Scientist: The target is a bacterial HIT domain-containing protein: MNSDFYCDSILSGRVPFVTIAESSGVLAFEHTQPTWEIHIVVIPKQHVRQLIEVQDAALFGEIFTLMSGIIMDRGFAETNYKIITNGGSYQSTQHLHFHLVSGKPLDPGNPAQSGEMMV

The starting nanobody, numbered sequentially, is: QVQLQESGGGLVQAGGSLRLSCAASGSISSRATYGWYRQAPGKEREFVAAISSSGRTNYADSVKGRFTISRDNAKNTVYLQMNSLKPEDTAVYYCAVVYYSGRIEYYWGQGTQVTVSS

Here is the predicted structure of the unmutated complex.
Amino acid sequence: MNSDFYCDSILSGRVPFVTIAESSGVLAFEHTQPTWEIHIVVIPKQHVRQLIEVQDAALFGEIFTLMSGIIMDRGFAETNYKIITNGGSYQSTQHLHFHLVSGKPLDPGNPAQSGEMMV
Amino acid sequence: QVQLQESGGGLVQAGGSLRLSCAASGSISSRATYGWYRQAPGKEREFVAAISSSGRTNYADSVKGRFTISRDNAKNTVYLQMNSLKPEDTAVYYCAVVYYSGRIEYYWGQGTQVTVSS
Repeated sequence: MNSDFYCDSILSGRVPFVTIAESSGVLAFEHTQPTWEIHIVVIPKQHVRQLIEVQDAALFGEIFTLMSGIIMDRGFAETNYKIITNGGSYQSTQHLHFHLVSGKPLDPGNPAQSGEMMV
Repeated sequence: QVQLQESGGGLVQAGGSLRLSCAASGSISSRATYGWYRQAPGKEREFVAAISSSGRTNYADSVKGRFTISRDNAKNTVYLQMNSLKPEDTAVYYCAVVYYSGRIEYYWGQGTQVTVSS
């Protein structure tokens, strides 16, 4: 059974999270248990399982516009950032999500630092 | 496993204040996001406030400016300062956390009753 934590818990409001930015189709929130010093999760509000299943390219534009805005507003362009999305066996939650991270990994010897254990 | 215990509820007159506490025990990360929810009789549980490990906060519109969520990571405790209380704030208040220990785990406290009399 595929678990969709983002639909079932985050988008439903059933669990606590802190919103960083939001657009009509996209939500960015602070990871509920970050593995980087700065760890933001960015998701489409509609249920899209994987990167390769996006049918409307405008969704990618909306996602990356929101992330670019966060990068500029938070000053990450002057420091550092990575954008990570896991696919295939690396994807633990079957809802397309991106990790916008900055700073240092919090558990550098832990495989979750590659984003594959993200919720 | 994680256990959450709320305290600080009670009966208070409108305009008054209460401070709720949520003590977390067990294996818990200082990196977890905590929140407060409330449920009035006959209503669905609704979001009140959240605080992330970075200290950023979100509030429901109905409590913004009156309630303040805070945390003390050394004590594994989250607080909800409730000021300018209204009868509409009467509910059971629950704290909650999403915790990852190799799988997603959802923890809720048993709740503490807040009753605001007019």

All structures and outcomes here are computed, with no measurements behind them.

The first variant is R to Y at position 31, in CDR1. The arginine packs against target P34 and L106 and forms a salt bridge with D107. Would that be expected to raise or lower binding?

Colleague: Lower it sharply, the prediction says, and no reliable pose emerges. Tyrosine cannot supply the positive charge that pairs with D107, which may be why.

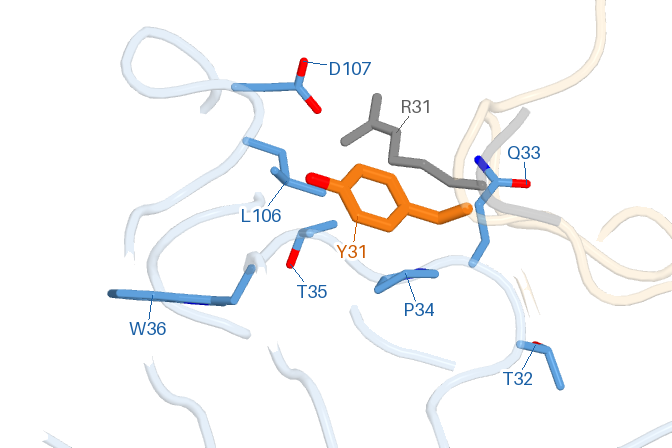
R to Y at 31, overlaid on the earlier pose near target P34, L106 and D107, with the old side chain gray, the new orange and the target blue. Only one of the repeated predictions is pictured each time, with dashes for its possible hydrogen bonds; the description keeps to bonds found in a majority of the models.

Scientist: With A to E at position 96, where the CDR3 alanine grazes target P16, is predicted binding tightened or loosened?

Colleague: Greatly loosened, by the look of the prediction, which finds no convincing pose. A larger, charged group probably fits poorly beside that nonpolar ring.

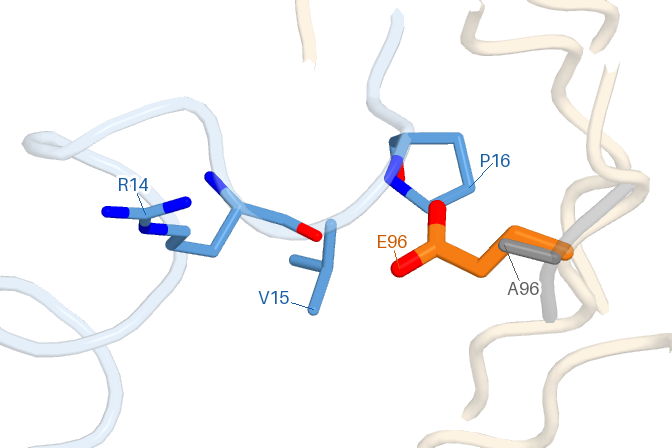
A to E at 96, overlaid on the earlier pose near target R14, V15 and P16.

Scientist: In CDR3, Y106 lies against target F5 and V15 and hydrogen-bonds to S9. Is modelled binding preserved, improved or reduced by Y to W at position 106?

Colleague: Much reduced in the model, with the binder's placement uncertain. The double ring may be too bulky here.

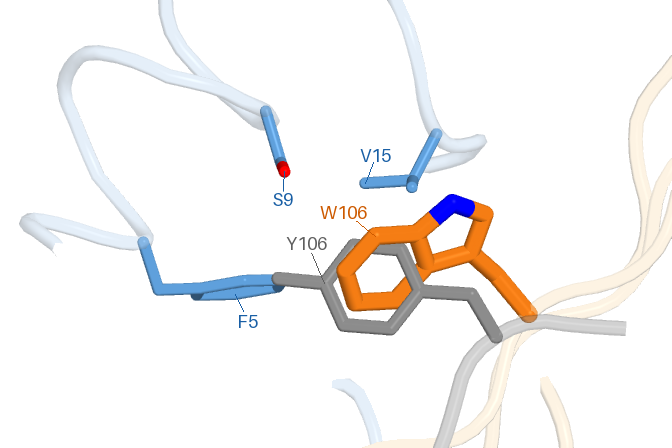
Y to W at 106, with target F5, S9 and V15.

Scientist: T to A at position 57 trims a CDR2 residue that only brushes target V18. Up, down or flat?

Colleague: Predicted binding goes up, making this the incumbent, the best design so far. Alanine brushes V18 just as lightly, so the contacts don't explain the gain.

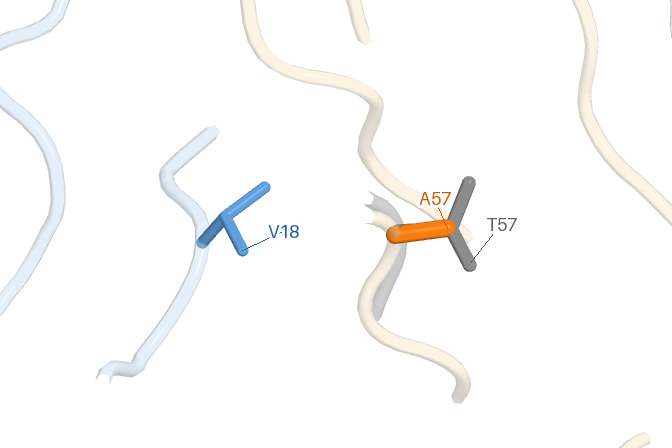
T to A at 57, beside target V18.

Scientist: Keeping A57, take S to A at position 52, Y to Q at 99 and S to V at 101. S52 touches target V18 and hydrogen-bonds to E30, Y99 rests on target Q33, and S101 has no lasting contact. Is that expected to strengthen binding?

Colleague: No, it is predicted to weaken it. A52 keeps the packing but loses the hydrogen bond, Q99 only skims the target, and V101 stays free. CDR1 gains bonds to target Q33 and P34 but loses its hold on T32. No single mutation can be blamed.

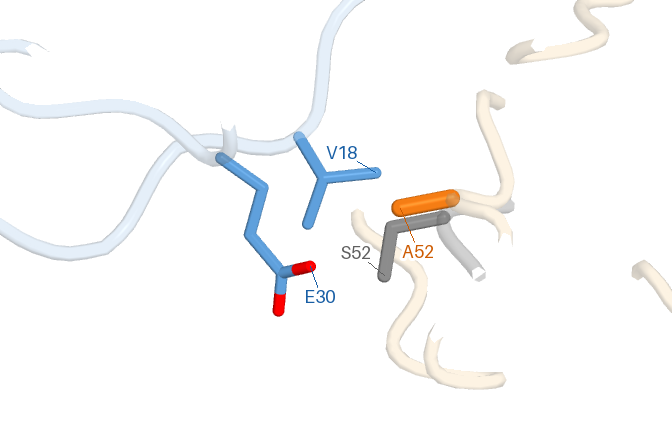
S to A at 52, with target V18 and E30.

Scientist: Would Y to A at position 99 alone, removing the ring that rests on target Q33, be predicted to raise or lower binding?

Colleague: The prediction lowers it. Alanine scarcely reaches Q33, and although binder V98 picks up target T32, binder Y106 loses F5 and S9. A large ring at 99 may help seat the whole loop.

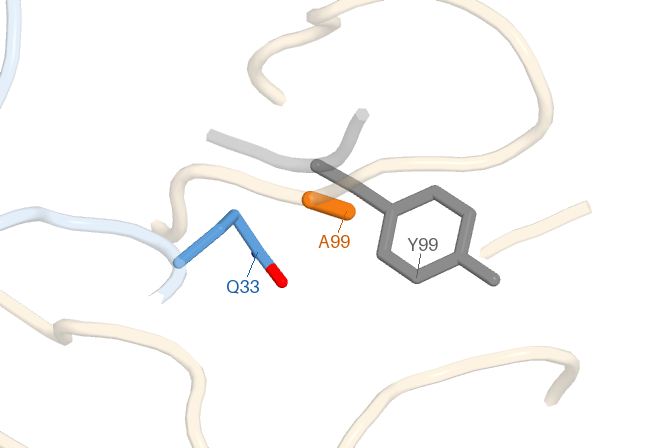
Y to A at 99, beside target Q33.

Scientist: In CDR1, T33 packs against target P16 and T32, with a backbone-to-backbone hydrogen bond to the latter. Does T to A at position 33 tighten or loosen computed binding?

Colleague: It loosens it considerably in the model. Alanine keeps both T32 contacts but loses P16, and binder N58 loses its bond to target T19. Threonine's branch probably fills useful space against the proline.

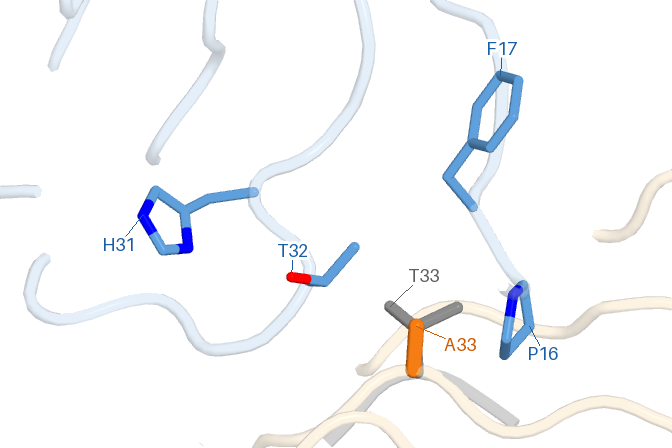
T to A at 33, with target P16, F17, H31 and T32.

Scientist: Is predicted binding preserved, improved or reduced by I to L at position 51, a CDR2 residue that hardly meets target V18?

Colleague: Heavily reduced, the prediction says, with no dependable pose. So slight a contact doesn't explain that; isoleucine's shape may support the nanobody's own loop.

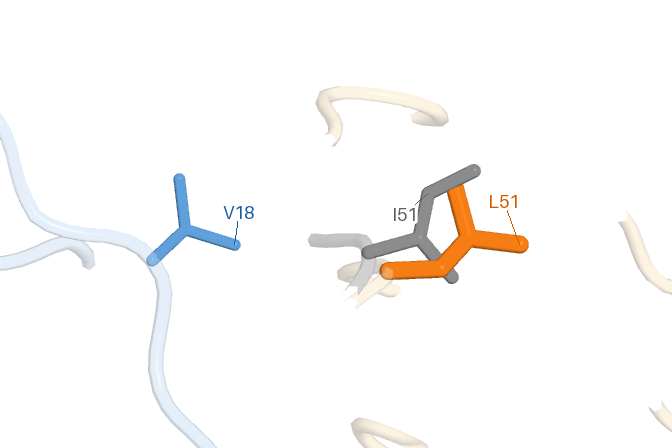
I to L at 51, near target V18.

Scientist: Now G to Y at position 35, S to N at 54 and V to I at 98. G35 grazes target P16, S54 hydrogen-bonds to target E30, and V98 sits against target F5 and V15. Up, down or flat?

Colleague: Far down in predicted binding, and the complex is uncertain. All three add bulk, so crowding is plausible, but their effects can't be separated.

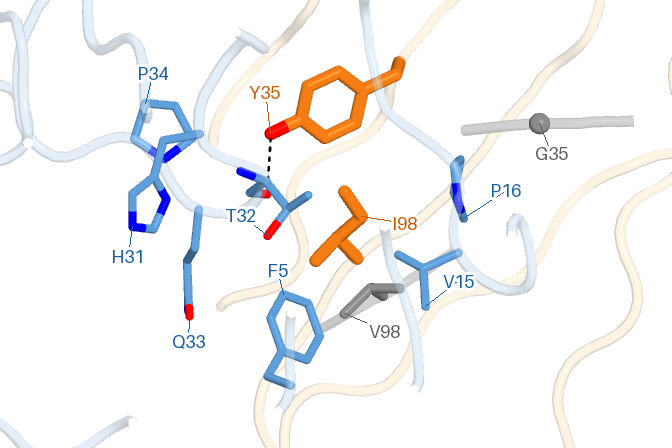
V to I at 98 and G to Y at 35, with target F5, V15, P16 and T32.

Scientist: Is S to N at position 52 predicted to strengthen binding? The serine nestles against target V18 and hydrogen-bonds to E30.

Colleague: No, it is expected to weaken it badly, leaving no trustworthy pose. Asparagine can donate hydrogen bonds too, but this spot may need serine's short reach.

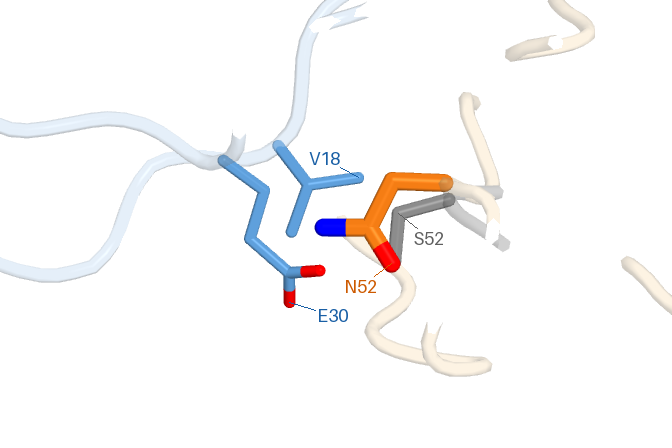
S to N at 52, overlaid on the earlier pose near target V18 and E30.

Scientist: Consider R to I at position 56, Y to W at 99 and Y to F at 106. R56 forms a salt bridge with target E30 but lies near the like-charged R74. Y99 rests on target Q33, and Y106 touches target F5, V15 and S9, bonding to the serine. Would these be expected to raise or lower binding?

Colleague: Raise it, according to the prediction, so this becomes the incumbent. I56 packs against target V18 and E30, W99 stays on Q33, and F106 keeps only V15. Binder S29 and R31 gain hydrogen bonds to target Q33 and P34, while binder T33, N58 and Y100 each lose one. This variant alone can't say which mutation helps.

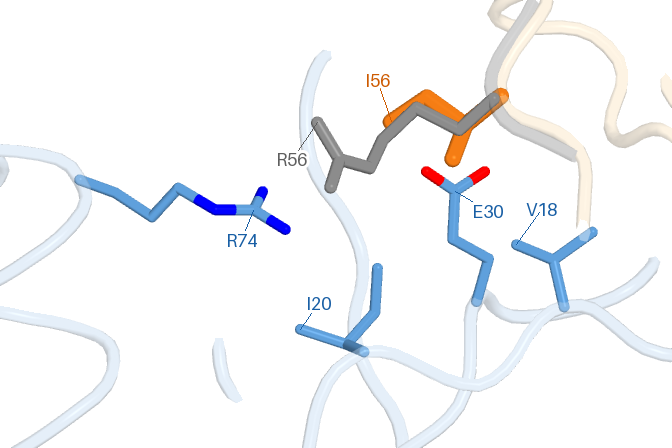
R to I at 56, with target V18, I20, E30 and R74.

Scientist: On that design, is modelled binding tightened or loosened by G to R at position 102, where the CDR3 glycine just reaches target V119?

Colleague: Markedly loosened, going by the model. Arginine finds no stable partner, and binder residues 99 to 101 lose contacts with target T32 and Q33. Glycine's flexibility may let the loop turn as needed.

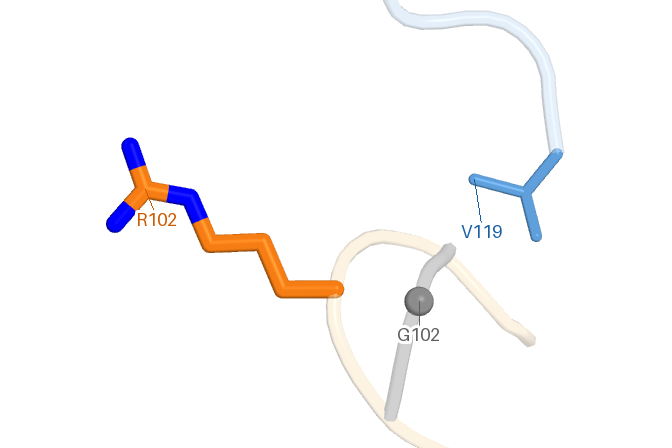
G to R at 102, near target V119.

Scientist: F to Y at position 106 puts the hydroxyl back on a ring that now leans on target V15. Is computed binding preserved, improved or reduced?

Colleague: Reduced, in the prediction. Tyrosine regains F5 and the S9 bond, and binder Y100 bonds to target Q33 again. But binder S29, A50 and I56 lose contacts with target Q33, F17 and E30, respectively. Accommodating the hydroxyl may shift the binder at a cost elsewhere, so F106 stays.

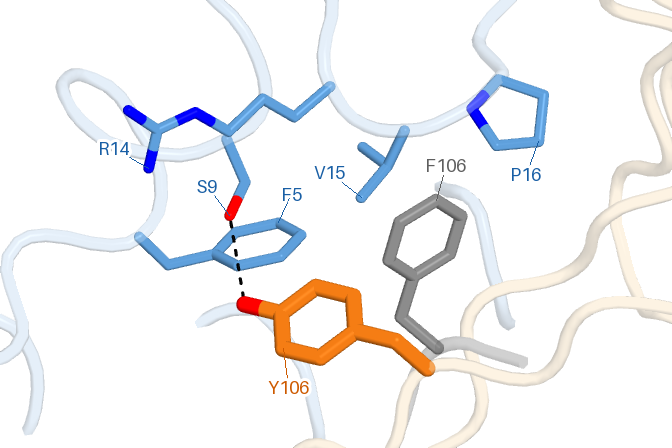
F to Y at 106, with target F5, S9, V15 and P16.

Scientist: And I to R at position 56, reversing the mutation whose isoleucine sits against target V18 and E30? Up, down or flat?

Colleague: Up, as modelled, and the variant takes over as incumbent. Arginine keeps both contacts and restores the E30 salt bridge, which apparently outweighs repulsion from target R74. The earlier joint gain therefore probably came despite the isoleucine.

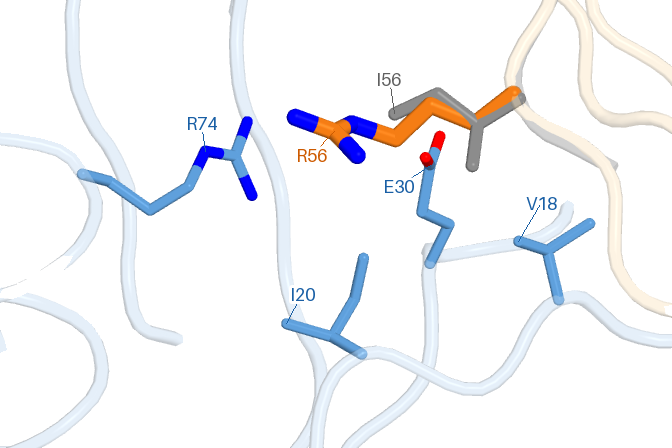
I to R at 56, with target V18, I20, E30 and R74.

Scientist: With R56 back, take S to E at position 29, T to P at 33 and Y to I at 34, all in CDR1. S29 hydrogen-bonds to target Q33, T33 packs against target P16 and T32, and Y34 grazes P16. Is that expected to strengthen binding?

Colleague: No, the model has it far weaker and cannot settle on a pose. Proline could distort the backbone at an already sensitive position, though either companion may contribute.

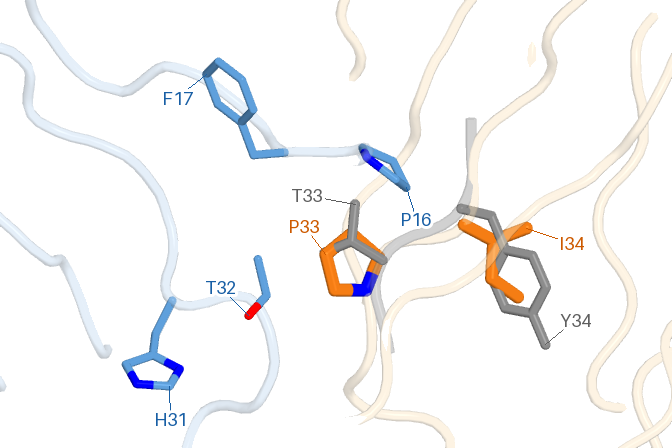
T to P at 33 and Y to I at 34, with target P16, F17, H31 and T32.

Scientist: Would T to N at position 33, A to V at 96 and G to I at 102 be predicted to raise or lower binding? T33 and A96 both press on target P16, T33 also meets target T32, and G102 skims target V119.

Colleague: Lower it steeply, most likely, with no credible pose predicted. Positions 33, 96 and 102 have each suffered from a lone substitution, so any could be responsible.

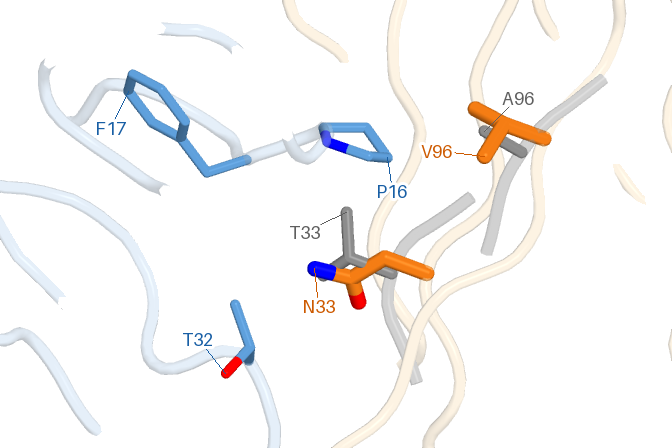
T to N at 33 and A to V at 96, with target P16, F17 and T32.

Scientist: Take S to D at position 54, V to N at 98 and Y to L at 100. S54 bonds to target E30, and V98 contacts target V15, P16 and T32. Y100 packs against target F5 and T93, bonding to T93 and, through the backbone, to T32. Tightened or loosened?

Colleague: Predicted binding is much looser, and the pose is in doubt. Aspartate could repel E30, asparagine brings polarity to a largely nonpolar patch, and leucine lacks tyrosine's ring and hydroxyl. Their shares are unknown.

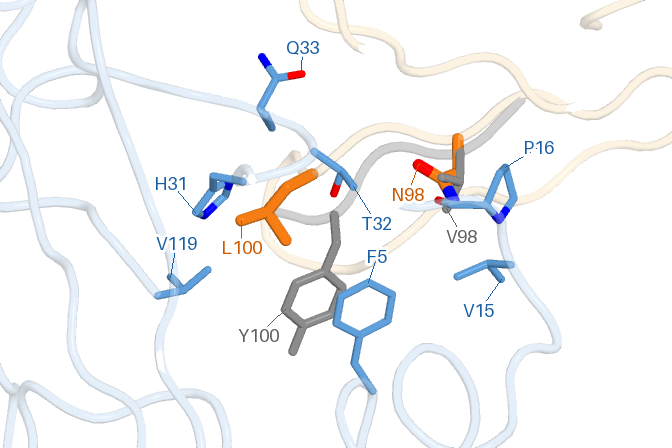
Y to L at 100 and V to N at 98, overlaid on the earlier pose near target F5, V15, P16 and T32.

Scientist: Is predicted binding preserved, improved or reduced by A to N at position 32, A to L at 50 and I to L at 104? A32 brushes target T32, A50 fits against target P16 and F17, and I104 meets target F5.

Colleague: Greatly reduced, computationally, with no firm placement. Leucine may overfill the space at 50, but nothing isolates it.

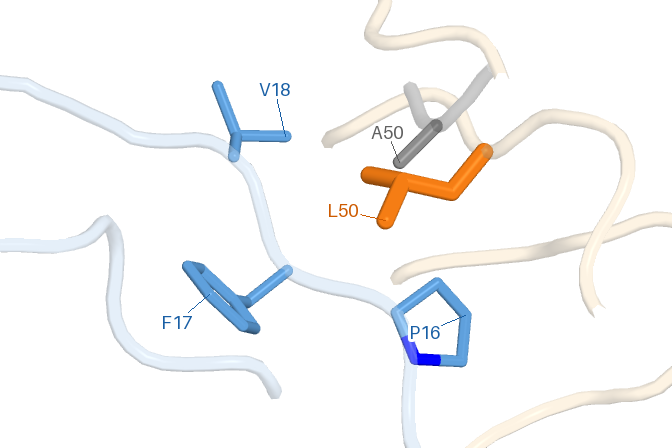
A to L at 50, with target P16, F17 and V18.

Scientist: What about R to M at position 31, Y to R at 34 and N to G at 58? R31 bonds to target P34's backbone, packs against P34 and L106, and pairs with D107. Y34 grazes target P16, and N58 bonds to target T19's backbone. Up, down or flat?

Colleague: Well down, by prediction, without a reliable pose. Losing the D107 salt bridge would fit the result with tyrosine at 31, though the other mutations cloud that reading.

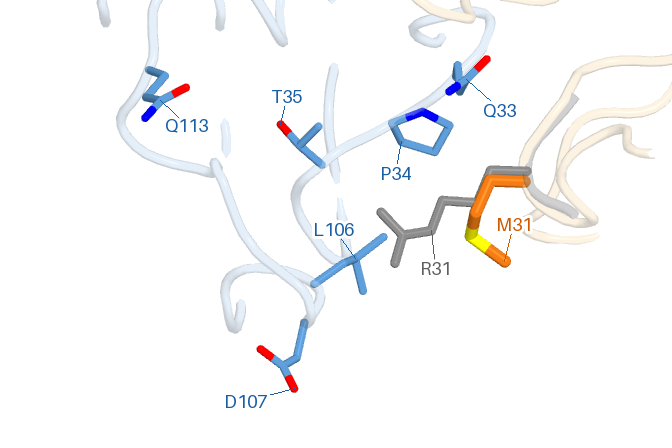
R to M at 31, with target Q33, P34, L106 and D107.

Scientist: Which design comes out best overall?

Colleague: The one with T to A at 57, Y to W at 99 and Y to F at 106, retaining R56. Its interface is confidently modelled, and its predicted binding is far better than the start's: QVQLQESGGGLVQAGGSLRLSCAASGSISSRATYGWYRQAPGKEREFVAAISSSGRANYADSVKGRFTISRDNAKNTVYLQMNSLKPEDTAVYYCAVVWYSGRIEFYWGQGTQVTVSS

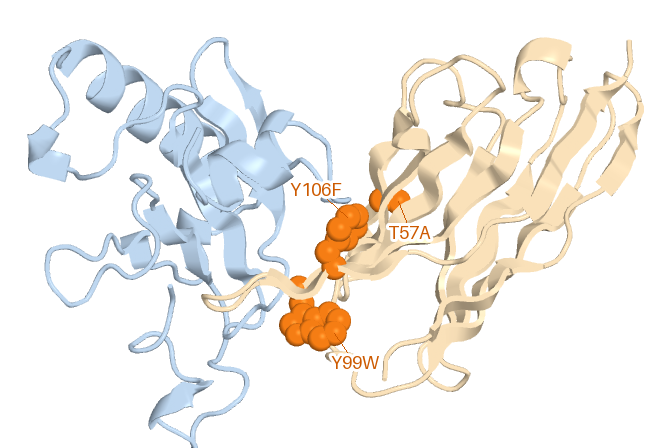
The final complex, with the target pale blue, the binder pale orange and side chains that differ from the start as orange spheres.

Scientist: So what does this target want from a binder?

Colleague: The predictions favor a close, mostly nonpolar fit around target V15 and P16, made by binder T33, A50, A96, V98 and F106, with framework Y37 bonding to the nearby target backbone. They favor binder R31 facing target D107, and R56 with the small hydroxyls of S52 and S54 facing target E30. In CDR3, they suggest a large aromatic at 99 against target Q33, and phenylalanine at 106 over tyrosine or tryptophan. Binder Y100 and I104 cover target F5, though neither is tested alone.

Alanine is preferred at 57, and I51 and G102 look worth keeping despite their slight contacts. The predictions argue against removing either arginine's charge, shrinking 33 or 99, enlarging 52 or placing an acid at 96. An added hydrogen bond, as position 106 shows, need not improve the overall fit.